# Mutating an antibody Fv against a MerR family regulator

The target is a MerR family transcriptional regulator from Actinomycetes, possibly a single domain of it: MADSPNPADARLAIGEVAHLFGVTVGTVRSWERAGRISATRTPGGQRRFRRGDVEALLAQSAEASA

The starting Fv, numbered sequentially along each chain (heavy H:, light L:, target residues unprefixed), is: VH: QVQLQQPGAELVKPGASVKLSCKASGYTSSKSNTNWVKQRPGQGLEWIGNILAYLILPHYNEKFKNKATLTVDTSSSTAYMQLSSLTSDDSAVYYCANGDKGSFYWGQGTLVTVSA VL: DIVMTQAAPSVPVTPGESVSISCRSSKSLYYYYYKNLLYWFLQRPGQSPQLLIYRVSNRFSGVPDRFSGSGSGTAFTLRISRVEAEDVGVYYCLQSSHRSATFGAGTKLELK

Structure prediction before any mutation:
Amino acid sequence: MADSPNPADARLAIGEVAHLFGVTVGTVRSWERAGRISATRTPGGQRRFRRGDVEALLAQSAEASA
Amino acid sequence: QVQLQQPGAELVKPGASVKLSCKASGYTSSKSNTNWVKQRPGQGLEWIGNILAYLILPHYNEKFKNKATLTVDTSSSTAYMQLSSLTSDDSAVYYCANGDKGSFYWGQGTLVTVSA
Amino acid sequence: DIVMTQAAPSVPVTPGESVSISCRSSKSLYYYYYKNLLYWFLQRPGQSPQLLIYRVSNRFSGVPDRFSGSGSGTAFTLRISRVEAEDVGVYYCLQSSHRSATFGAGTKLELK
């Protein structure tokens, strides 16, 4: 049996990512195309983003210092 | 060591716009997070907003969202803040501040004077 | 919106004394992503602000160990032991998140 899911490995849909950053879906798409955030695809072709990666970028935008 | 270069002063007319620069020297990191801060004479610090260069992602204090526009040019390591529709209330020193790996540096500030 | 309150607008001090400067937030600063992103800055007369403390209690590089930060949730304190003349100026707290940041109004430390 697989271990319990790690919250950082949870997958977010592109609309959820857009909402967290306060941007449009098109903006998140452009980030992904530019290699600034990575996505995997579902069997239906929809982008999914690792929560841990999204959280790291949110934290980076929040900190006044490292 | 990183230094942030800001022009010392800008004299502008009411109703005009001004674009303030903040050039980082000593590194070319695309992951910098540049903050902009207003200080009127004899007053405290107000956070205007920041911009994360890596995502080209600005955030604004609600008070300034219709006043300030934040951008970056990563090729020149320069962040910009444009202030629009200037009034005397916009007369202040404007600082940029940038953090990188446990370091945090402030520019010397640009004194903006709005005068007829 | 989070309001940061520094209740004392000024604190008179004699060199050698220890002092504490308080900062309170209108909401807890604990979030999954942004735990206690609380900073302290000093602005000496005629100078740009400089970072003293980040994430509540971490001294920035080069800051003397007579400066310390503490607190959690909504109540935060900057302590300065054995105050020196160079410590005069205005102390600001700042909270930050990915979407906004807020300074306190400042506390002026001045010699008696």
């Amino acid at each position: 049996m697989a271990d319990s899911p790690n919250p950082a490995d949870a997958r977010l849909a592109i609309g959820e990512v857009a909402h967290l950053f306060g941007v449009t879906v098109g903006t998140v798409r452009s980030w992904e195309r530019a290699g600034r955030i990575s996505a995997t695809r579902t069997p239906g072709g929809q982008r999914r983003f690792r929560r841990g990666d999204v959280e790291a970028l949110l934290a980076q935008s929040a900190e006044a210092s490292a | 060591q990183v230094q942030l270069q800001q022009p010392g002063a800008e004299l502008v007319k009411p109703g005009a716009s001004v674009k303030l620069s903040c050039k980082a020297s000593g590194y070319t990191s695309s992951k910098s997070n540049t903050n902009w801060v207003k200080q009127r004479p004899g007053q405290g610090l107000e956070w205007i907003g920041n911009i994360l260069a890596y995502l080209i992602l600005p955030h604004y204090n609600e008070k300034f969202k219709n006043k300030a526009t934040l951008t970056v040019d990563t090729s020149s390591s320069t962040a910009y803040m444009q202030l629009s529709s200037l009034t005397s209330d916009d007369s202040a020193v404007y600082y940029c501040a940038n953090g990188d790996k446990g370091s945090f540096y402030w520019g010397q500030g640009t004194l903006v004077t709005v005068s007829a | 919106d989070i309001v940061m309150t520094q209740a004392a607008p000024s604190v008179p001090v004699t060199p050698g004394e220890s002092v504490s400067i308080s900062c309170r937030s209108s909401k807890s600063l604990y979030y999954y992503y942004y735990k206690n992103l609380l900073y302290w800055f000093l602005q000496r007369p005629g100078q740009s602000p400089q970072l003293l403390i980040y994430r509540v209690s971490n001294r920035f590089s080069g800051v003397p160990d007579r400066f310390s930060g503490s607190g959690s949730g909504t109540a935060f304190t900057l302590r300065i032991s054995r105050v020196e003349a160079e410590d005069v100026g205005v102390y600001y707290c700042l909270q930050s998140s990915h979407r906004s940041a807020t300074f306190g109004a400042g506390t002026k430390l001045e010699l008696k």

Every structure and binding effect described here is a computer prediction, not a measurement.

## 1. What do H:p.Asn35Asp, H:p.Tyr54Ile and L:p.Tyr33Arg do together?

Computed binding goes down, so the starting design remains the baseline. There, H:Tyr54 rests against the target's Arg36 and Leu57, L:Tyr33 hydrogen-bonds to Arg51 and Glu55, and H:Asn35 grazes Ala64. Losing two rings while adding two charges may be costly, but the variant cannot be placed reliably, and no single mutation can be blamed.

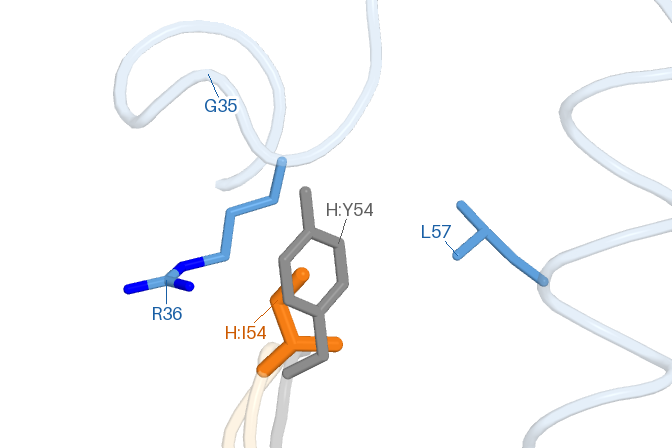
H:p.Tyr54Ile is overlaid on the baseline pose, with the old side chain gray, the new one orange, and target Gly35, Arg36 and Leu57 blue. Only one of the repeated predictions is pictured each time, with dashes for its possible hydrogen bonds; the description keeps to bonds found in a majority of the models.

## 2. How do H:p.Lys31Thr, H:p.Leu55Ile and L:p.His98Leu fare?

The trio ranks worse and is dropped. In the baseline, H:Leu55 lies against hydrophobic Phe21, Trp31 and Leu57, L:His98 hydrogen-bonds to the Leu20 backbone, and H:Lys31 skims Gln60. The new pose is uncertain, but a leucine side chain cannot replace histidine's hydrogen bond, and isoleucine may fit the hydrophobic patch less well.

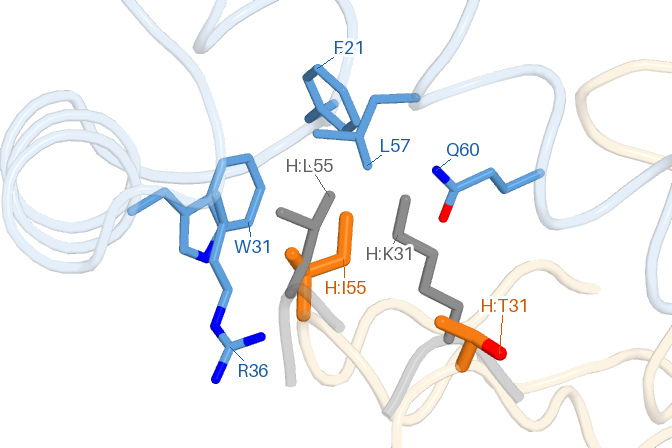
H:p.Leu55Ile and H:p.Lys31Thr appear with target Phe21, Trp31, Arg36, Leu57 and Gln60.

## 3. What happens with H:p.Gly99Asp and L:p.Ser96Pro?

Computed binding falls sharply, leaving no dependable pose. H:Gly99 sits beside Ala64 and Ser65 in the target's C-terminal tail, while L:Ser96 hydrogen-bonds to the Ala62 backbone. Aspartate may crowd the tail or repel nearby Glu63, and proline cannot donate a hydrogen bond. Neither is kept.

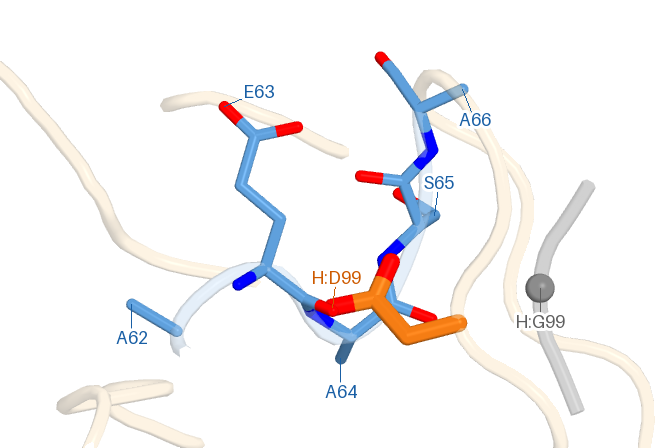
H:p.Gly99Asp is overlaid on the baseline pose beside target Ala62 through Ala66.

## 4. What about L:p.Tyr39Phe with L:p.Tyr54Leu?

The modelled interface deteriorates, and the baseline stands. L:Tyr39 touches Ala64 and hydrogen-bonds to its backbone, while framework L:Tyr54 brushes Ser65. Neither replacement holds a lasting contact, and H:Phe104 loses Ser65 too. The missing L:Tyr39 hydroxyl is a plausible cause, though this step does not isolate it.

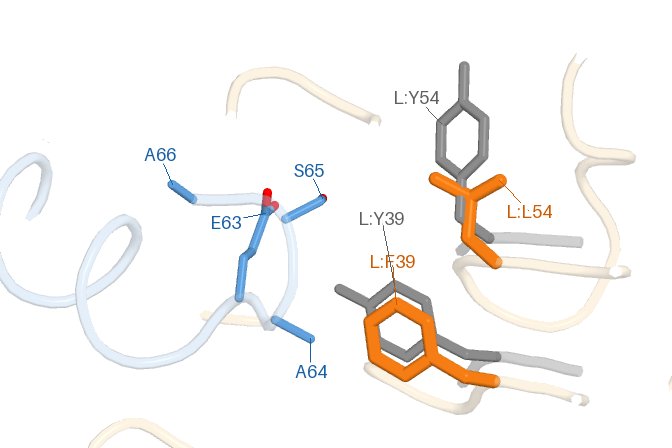
L:p.Tyr39Phe and L:p.Tyr54Leu are shown with target Glu63 through Ala66.

## 5. What does L:p.Leu37Val do alone?

It is predicted to be deleterious, so the baseline is unchanged. Leucine leans on Ala62 and Glu63, which the shorter valine hardly reaches, and L:Tyr39 loses its packing against Ala64. In this background, the extra length seems to help seat the tail.

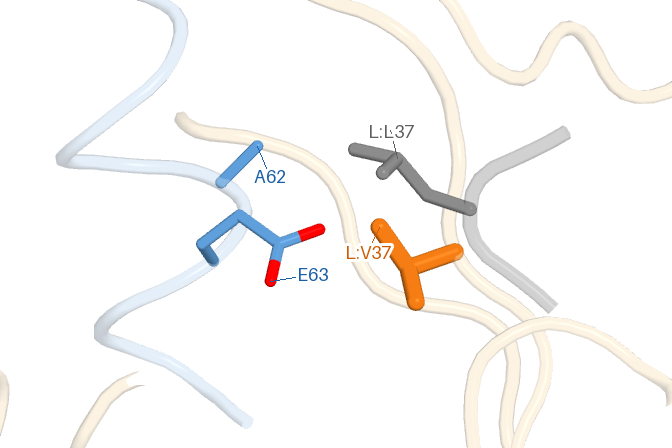
L:p.Leu37Val sits beside target Ala62 and Glu63.

## 6. Where do H:p.Lys31Arg, H:p.Gly99Lys and H:p.Gly102Pro lead?

They give a poorer predicted binder, which is set aside. The original residues only skim Gln60 and the tail from Ala64 to Ala66, and the variant's placement is unclear, so contacts explain little. The glycines may give CDR-H3 room or flexibility that lysine and proline take away.

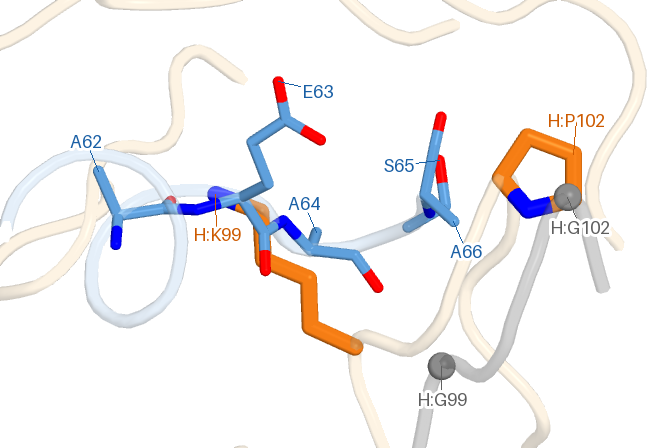
H:p.Gly99Lys and H:p.Gly102Pro are overlaid on the baseline pose near target Ala62 through Ala66.

## 7. How does H:p.Leu52Ile combine with L:p.Tyr39Asn?

The pair ranks far worse and is discarded. H:Leu52 normally lies against Gln60 and Ser61, and L:Tyr39 holds Ala64. Isoleucine branches closer to the backbone, and asparagine probably lacks tyrosine's reach. Without a trustworthy pose, either or both could be responsible.

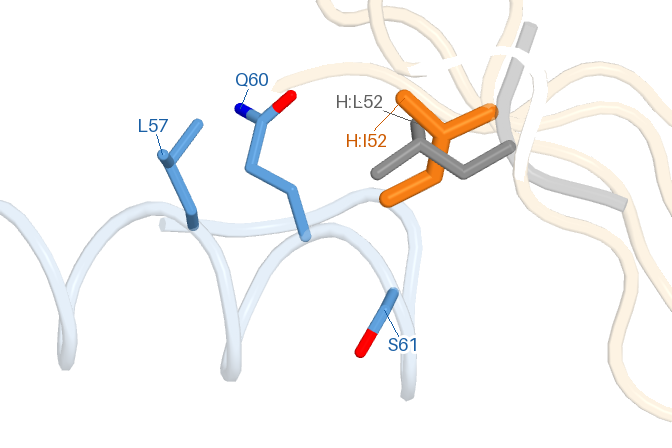
H:p.Leu52Ile is drawn with target Leu57, Gln60 and Ser61.

## 8. What does H:p.Leu52Thr do by itself?

Computed binding goes down, and leucine stays. The pose is unresolved, but the smaller, more polar threonine presumably covers less of the target helix at Gln60 and Ser61.

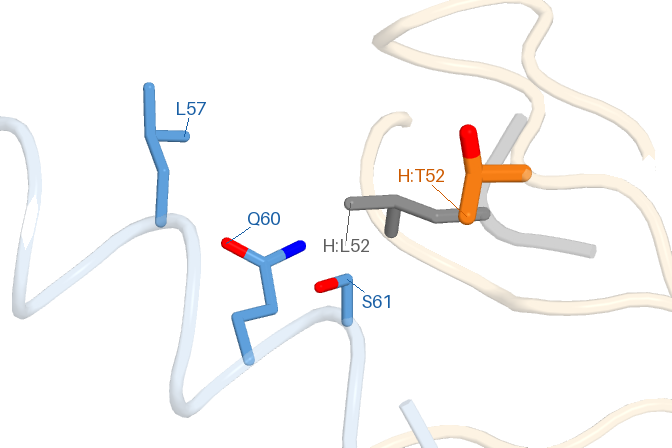
H:p.Leu52Thr appears beside target Leu57, Gln60 and Ser61.

## 9. And H:p.Leu52Ala?

This also ranks worse than the baseline and is dropped, again with no reliable placement. Alanine offers Gln60 and Ser61 only a methyl group. Together with threonine, it suggests that this position needs bulk.

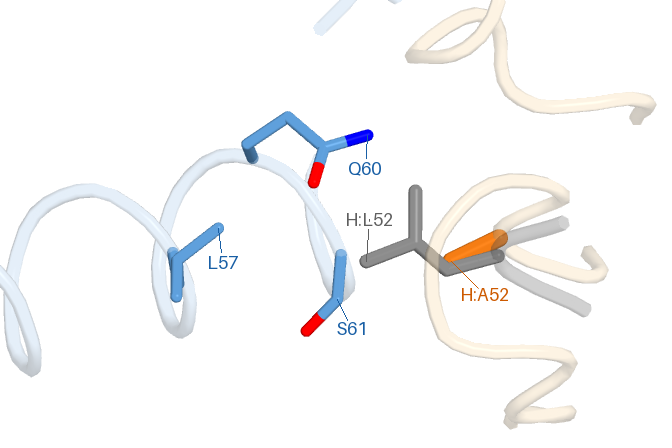
H:p.Leu52Ala is shown near target Leu57, Gln60 and Ser61.

## 10. What comes of H:p.Tyr54Leu, H:p.Lys101Arg and L:p.Tyr54Phe?

The set is predicted to be roughly neutral and is not carried forward. H:Leu54 keeps the backbone hydrogen bond to Arg36 and the contact with Leu57, while H:Ile56 takes over the packing against Arg36, perhaps compensating for the lost ring. The other sites look peripheral: H:Arg101 gives up a faint contact with Ala66, and L:Phe54 still brushes Ser65.

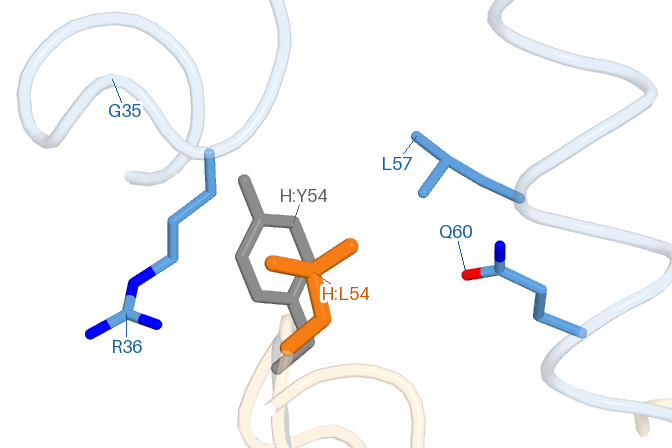
H:p.Tyr54Leu is drawn with target Gly35, Arg36, Leu57 and Gln60.

## 11. What is the effect of L:p.Tyr34Leu?

Computed binding goes up, making this the new baseline. Tyrosine contacts Leu58 and Ala62, whereas leucine meets Leu58 and Ala59, a nonpolar surface that suits an aliphatic side chain.

Elsewhere, H:Leu55 gains Arg36, H:His59 hydrogen-bonds to the Phe21 backbone, and L:Arg99 reaches Gly22, although L:Leu37 loses Ala62 and L:His98 loses Leu58. The smaller residue may let the target settle more comfortably across both chains.

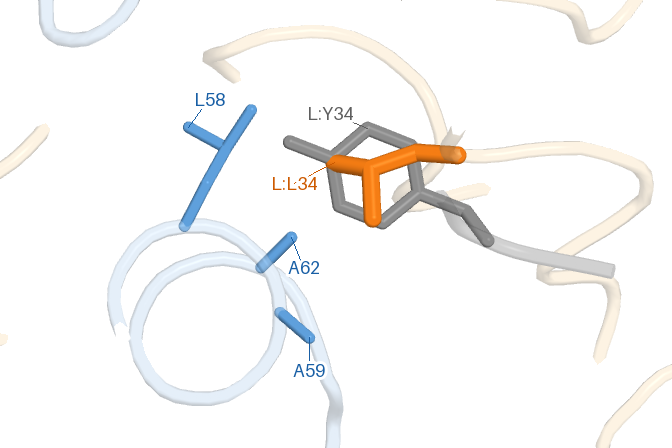
L:p.Tyr34Leu appears with target Leu58, Ala59 and Ala62.

## 12. How do H:p.Leu52Phe and L:p.Tyr33Met fare?

The result is a better predicted binder, and both mutations join the baseline. H:Phe52 keeps Gln60 and Ser61 and extends to Leu57, while L:Met33 retains Glu55 but gives up Leu58. Also lost are H:Lys31's contact with Gln60, H:Leu55's with Leu57, and H:Tyr54's backbone hydrogen bond to Arg36. The larger ring fits the apparent need for bulk at this site, but the credit belongs to the pair.

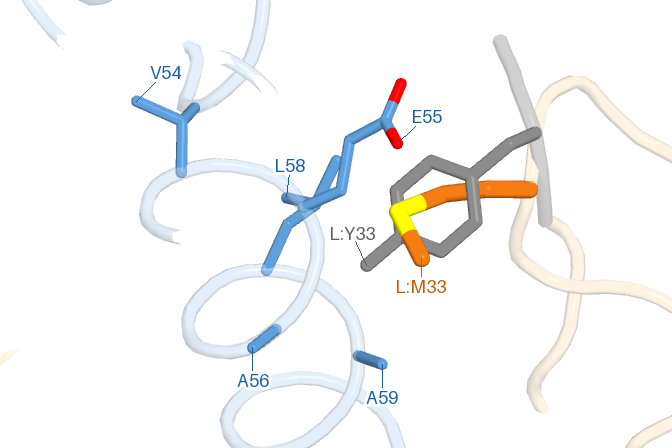
L:p.Tyr33Met is shown near target Glu55, Leu58 and Ala59.

## 13. What about H:p.Leu55Gly with L:p.Leu34Gln?

The modelled interface deteriorates severely, so both leucines stay. In the baseline, H:Leu55 nestles against Phe21, Trp31 and Arg36, and L:Leu34 now covers Ala59 and Ala62. Glycine removes a side chain, and glutamine brings a polar amide to a nonpolar spot. Lost hydrophobic contact is a likely explanation, although the variant's pose is uncertain.

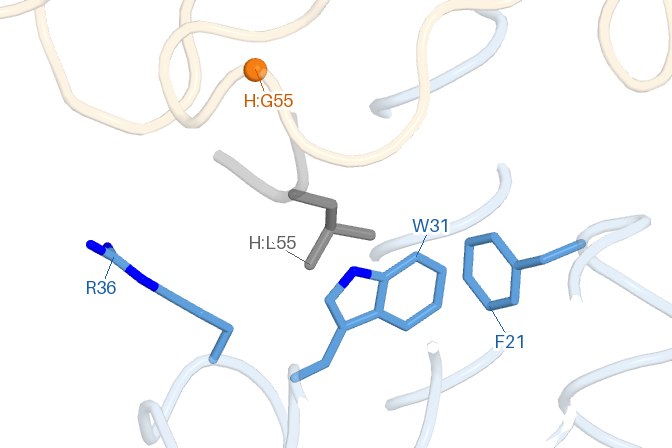
H:p.Leu55Gly is overlaid on the baseline pose beside target Phe21, Trp31 and Arg36.

## 14. What happens with H:p.Asp100Ser, L:p.Met33Tyr and L:p.Leu37Val?

The combination ranks better and becomes the baseline. Where H:Asp100 only grazes Ala66, H:Ser100 forms a backbone-to-backbone hydrogen bond with Ser65. Removing a negative charge may also suit the acidic tail. The restored L:Tyr33 regains Leu58, and L:Val37 keeps the contact with Glu63.

Nearby, H:Asn33 gains Ala66 and H:Asn35 hydrogen-bonds to the Ala64 backbone, while the bonds from H:Asn33 to Ser61 and L:Ser96 to Ala62 disappear. Since L:p.Leu37Val alone ranks worse in step 5, its effect either depends on context or is outweighed here.

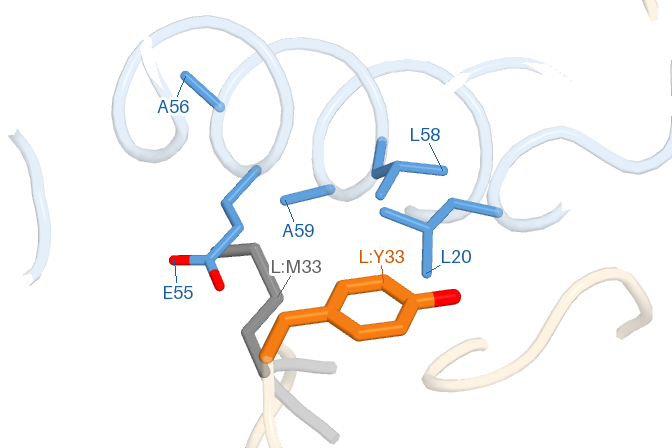
L:p.Met33Tyr appears with target Leu20, Glu55, Leu58 and Ala59.

## 15. What do H:p.Gly99Ser, H:p.Lys101Ser and L:p.Leu29Gln do?

Computed binding is about the same, and the baseline holds. H:Ser99 adds a hydrogen bond to Glu63, H:Ser101 still bonds to the Ser65 backbone, and L:Gln29, like the leucine before it, has no consistent target contact. The pose shifts, bringing new packing against Gln60, Glu63 and Ala64 but costing H:Asn33 and H:Asn35 their bonds to the tail backbone. Gains and losses appear to cancel.

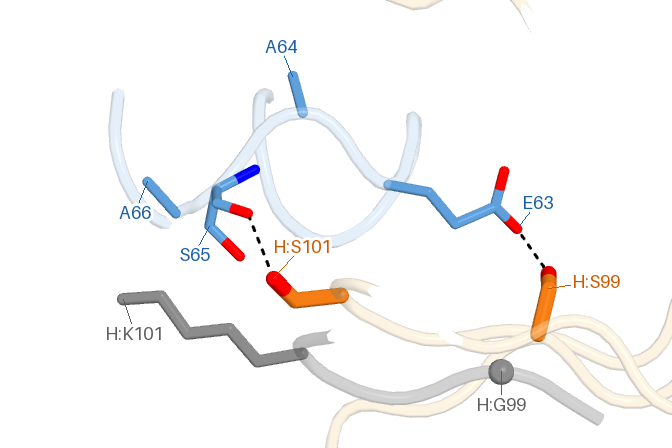
H:p.Gly99Ser and H:p.Lys101Ser are drawn with target Glu63 through Ala66.

## What does this target want from a binder?

The best design comes from step 14 and ranks far better than the start. It carries H:p.Leu52Phe, H:p.Asp100Ser, L:p.Tyr34Leu and L:p.Leu37Val: VH: QVQLQQPGAELVKPGASVKLSCKASGYTSSKSNTNWVKQRPGQGLEWIGNIFAYLILPHYNEKFKNKATLTVDTSSSTAYMQLSSLTSDDSAVYYCANGSKGSFYWGQGTLVTVSA VL: DIVMTQAAPSVPVTPGESVSISCRSSKSLYYYYLKNVLYWFLQRPGQSPQLLIYRVSNRFSGVPDRFSGSGSGTAFTLRISRVEAEDVGVYYCLQSSHRSATFGAGTKLELK

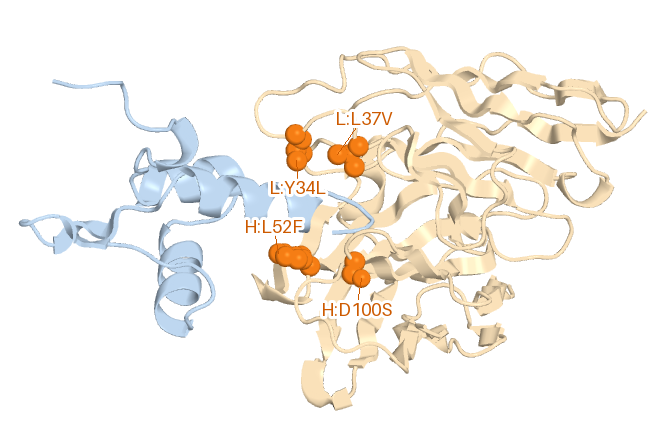
The final complex shows the target in pale blue and the binder in pale orange, with side chains that differ from the start as orange spheres.

The predictions favor hydrophobic cover for the target's helices: bulky H:Phe52 over Leu57, Gln60 and Ser61, H:Leu55 against Phe21 and Trp31, and L:Leu34, rather than tyrosine, at Ala59. H:Tyr54 and L:Tyr33 seem more forgiving, accepting leucine and methionine respectively in combination with other mutations.

Along the tail, they favor hydrogen bonds to the target's backbone, supplied by the amides of H:Asn33 and H:Asn35, the hydroxyls of L:Tyr39 and L:Ser96, and the main chain of H:Ser100 and H:Lys101. L:Arg55 adds a salt bridge with Glu63.

They disfavor small side chains in place of H:Phe52. With less certainty, because those mutations come in groups, they also argue against replacing H:Leu55 or L:Tyr39, putting a charge at H:Gly99, or introducing proline beside the tail.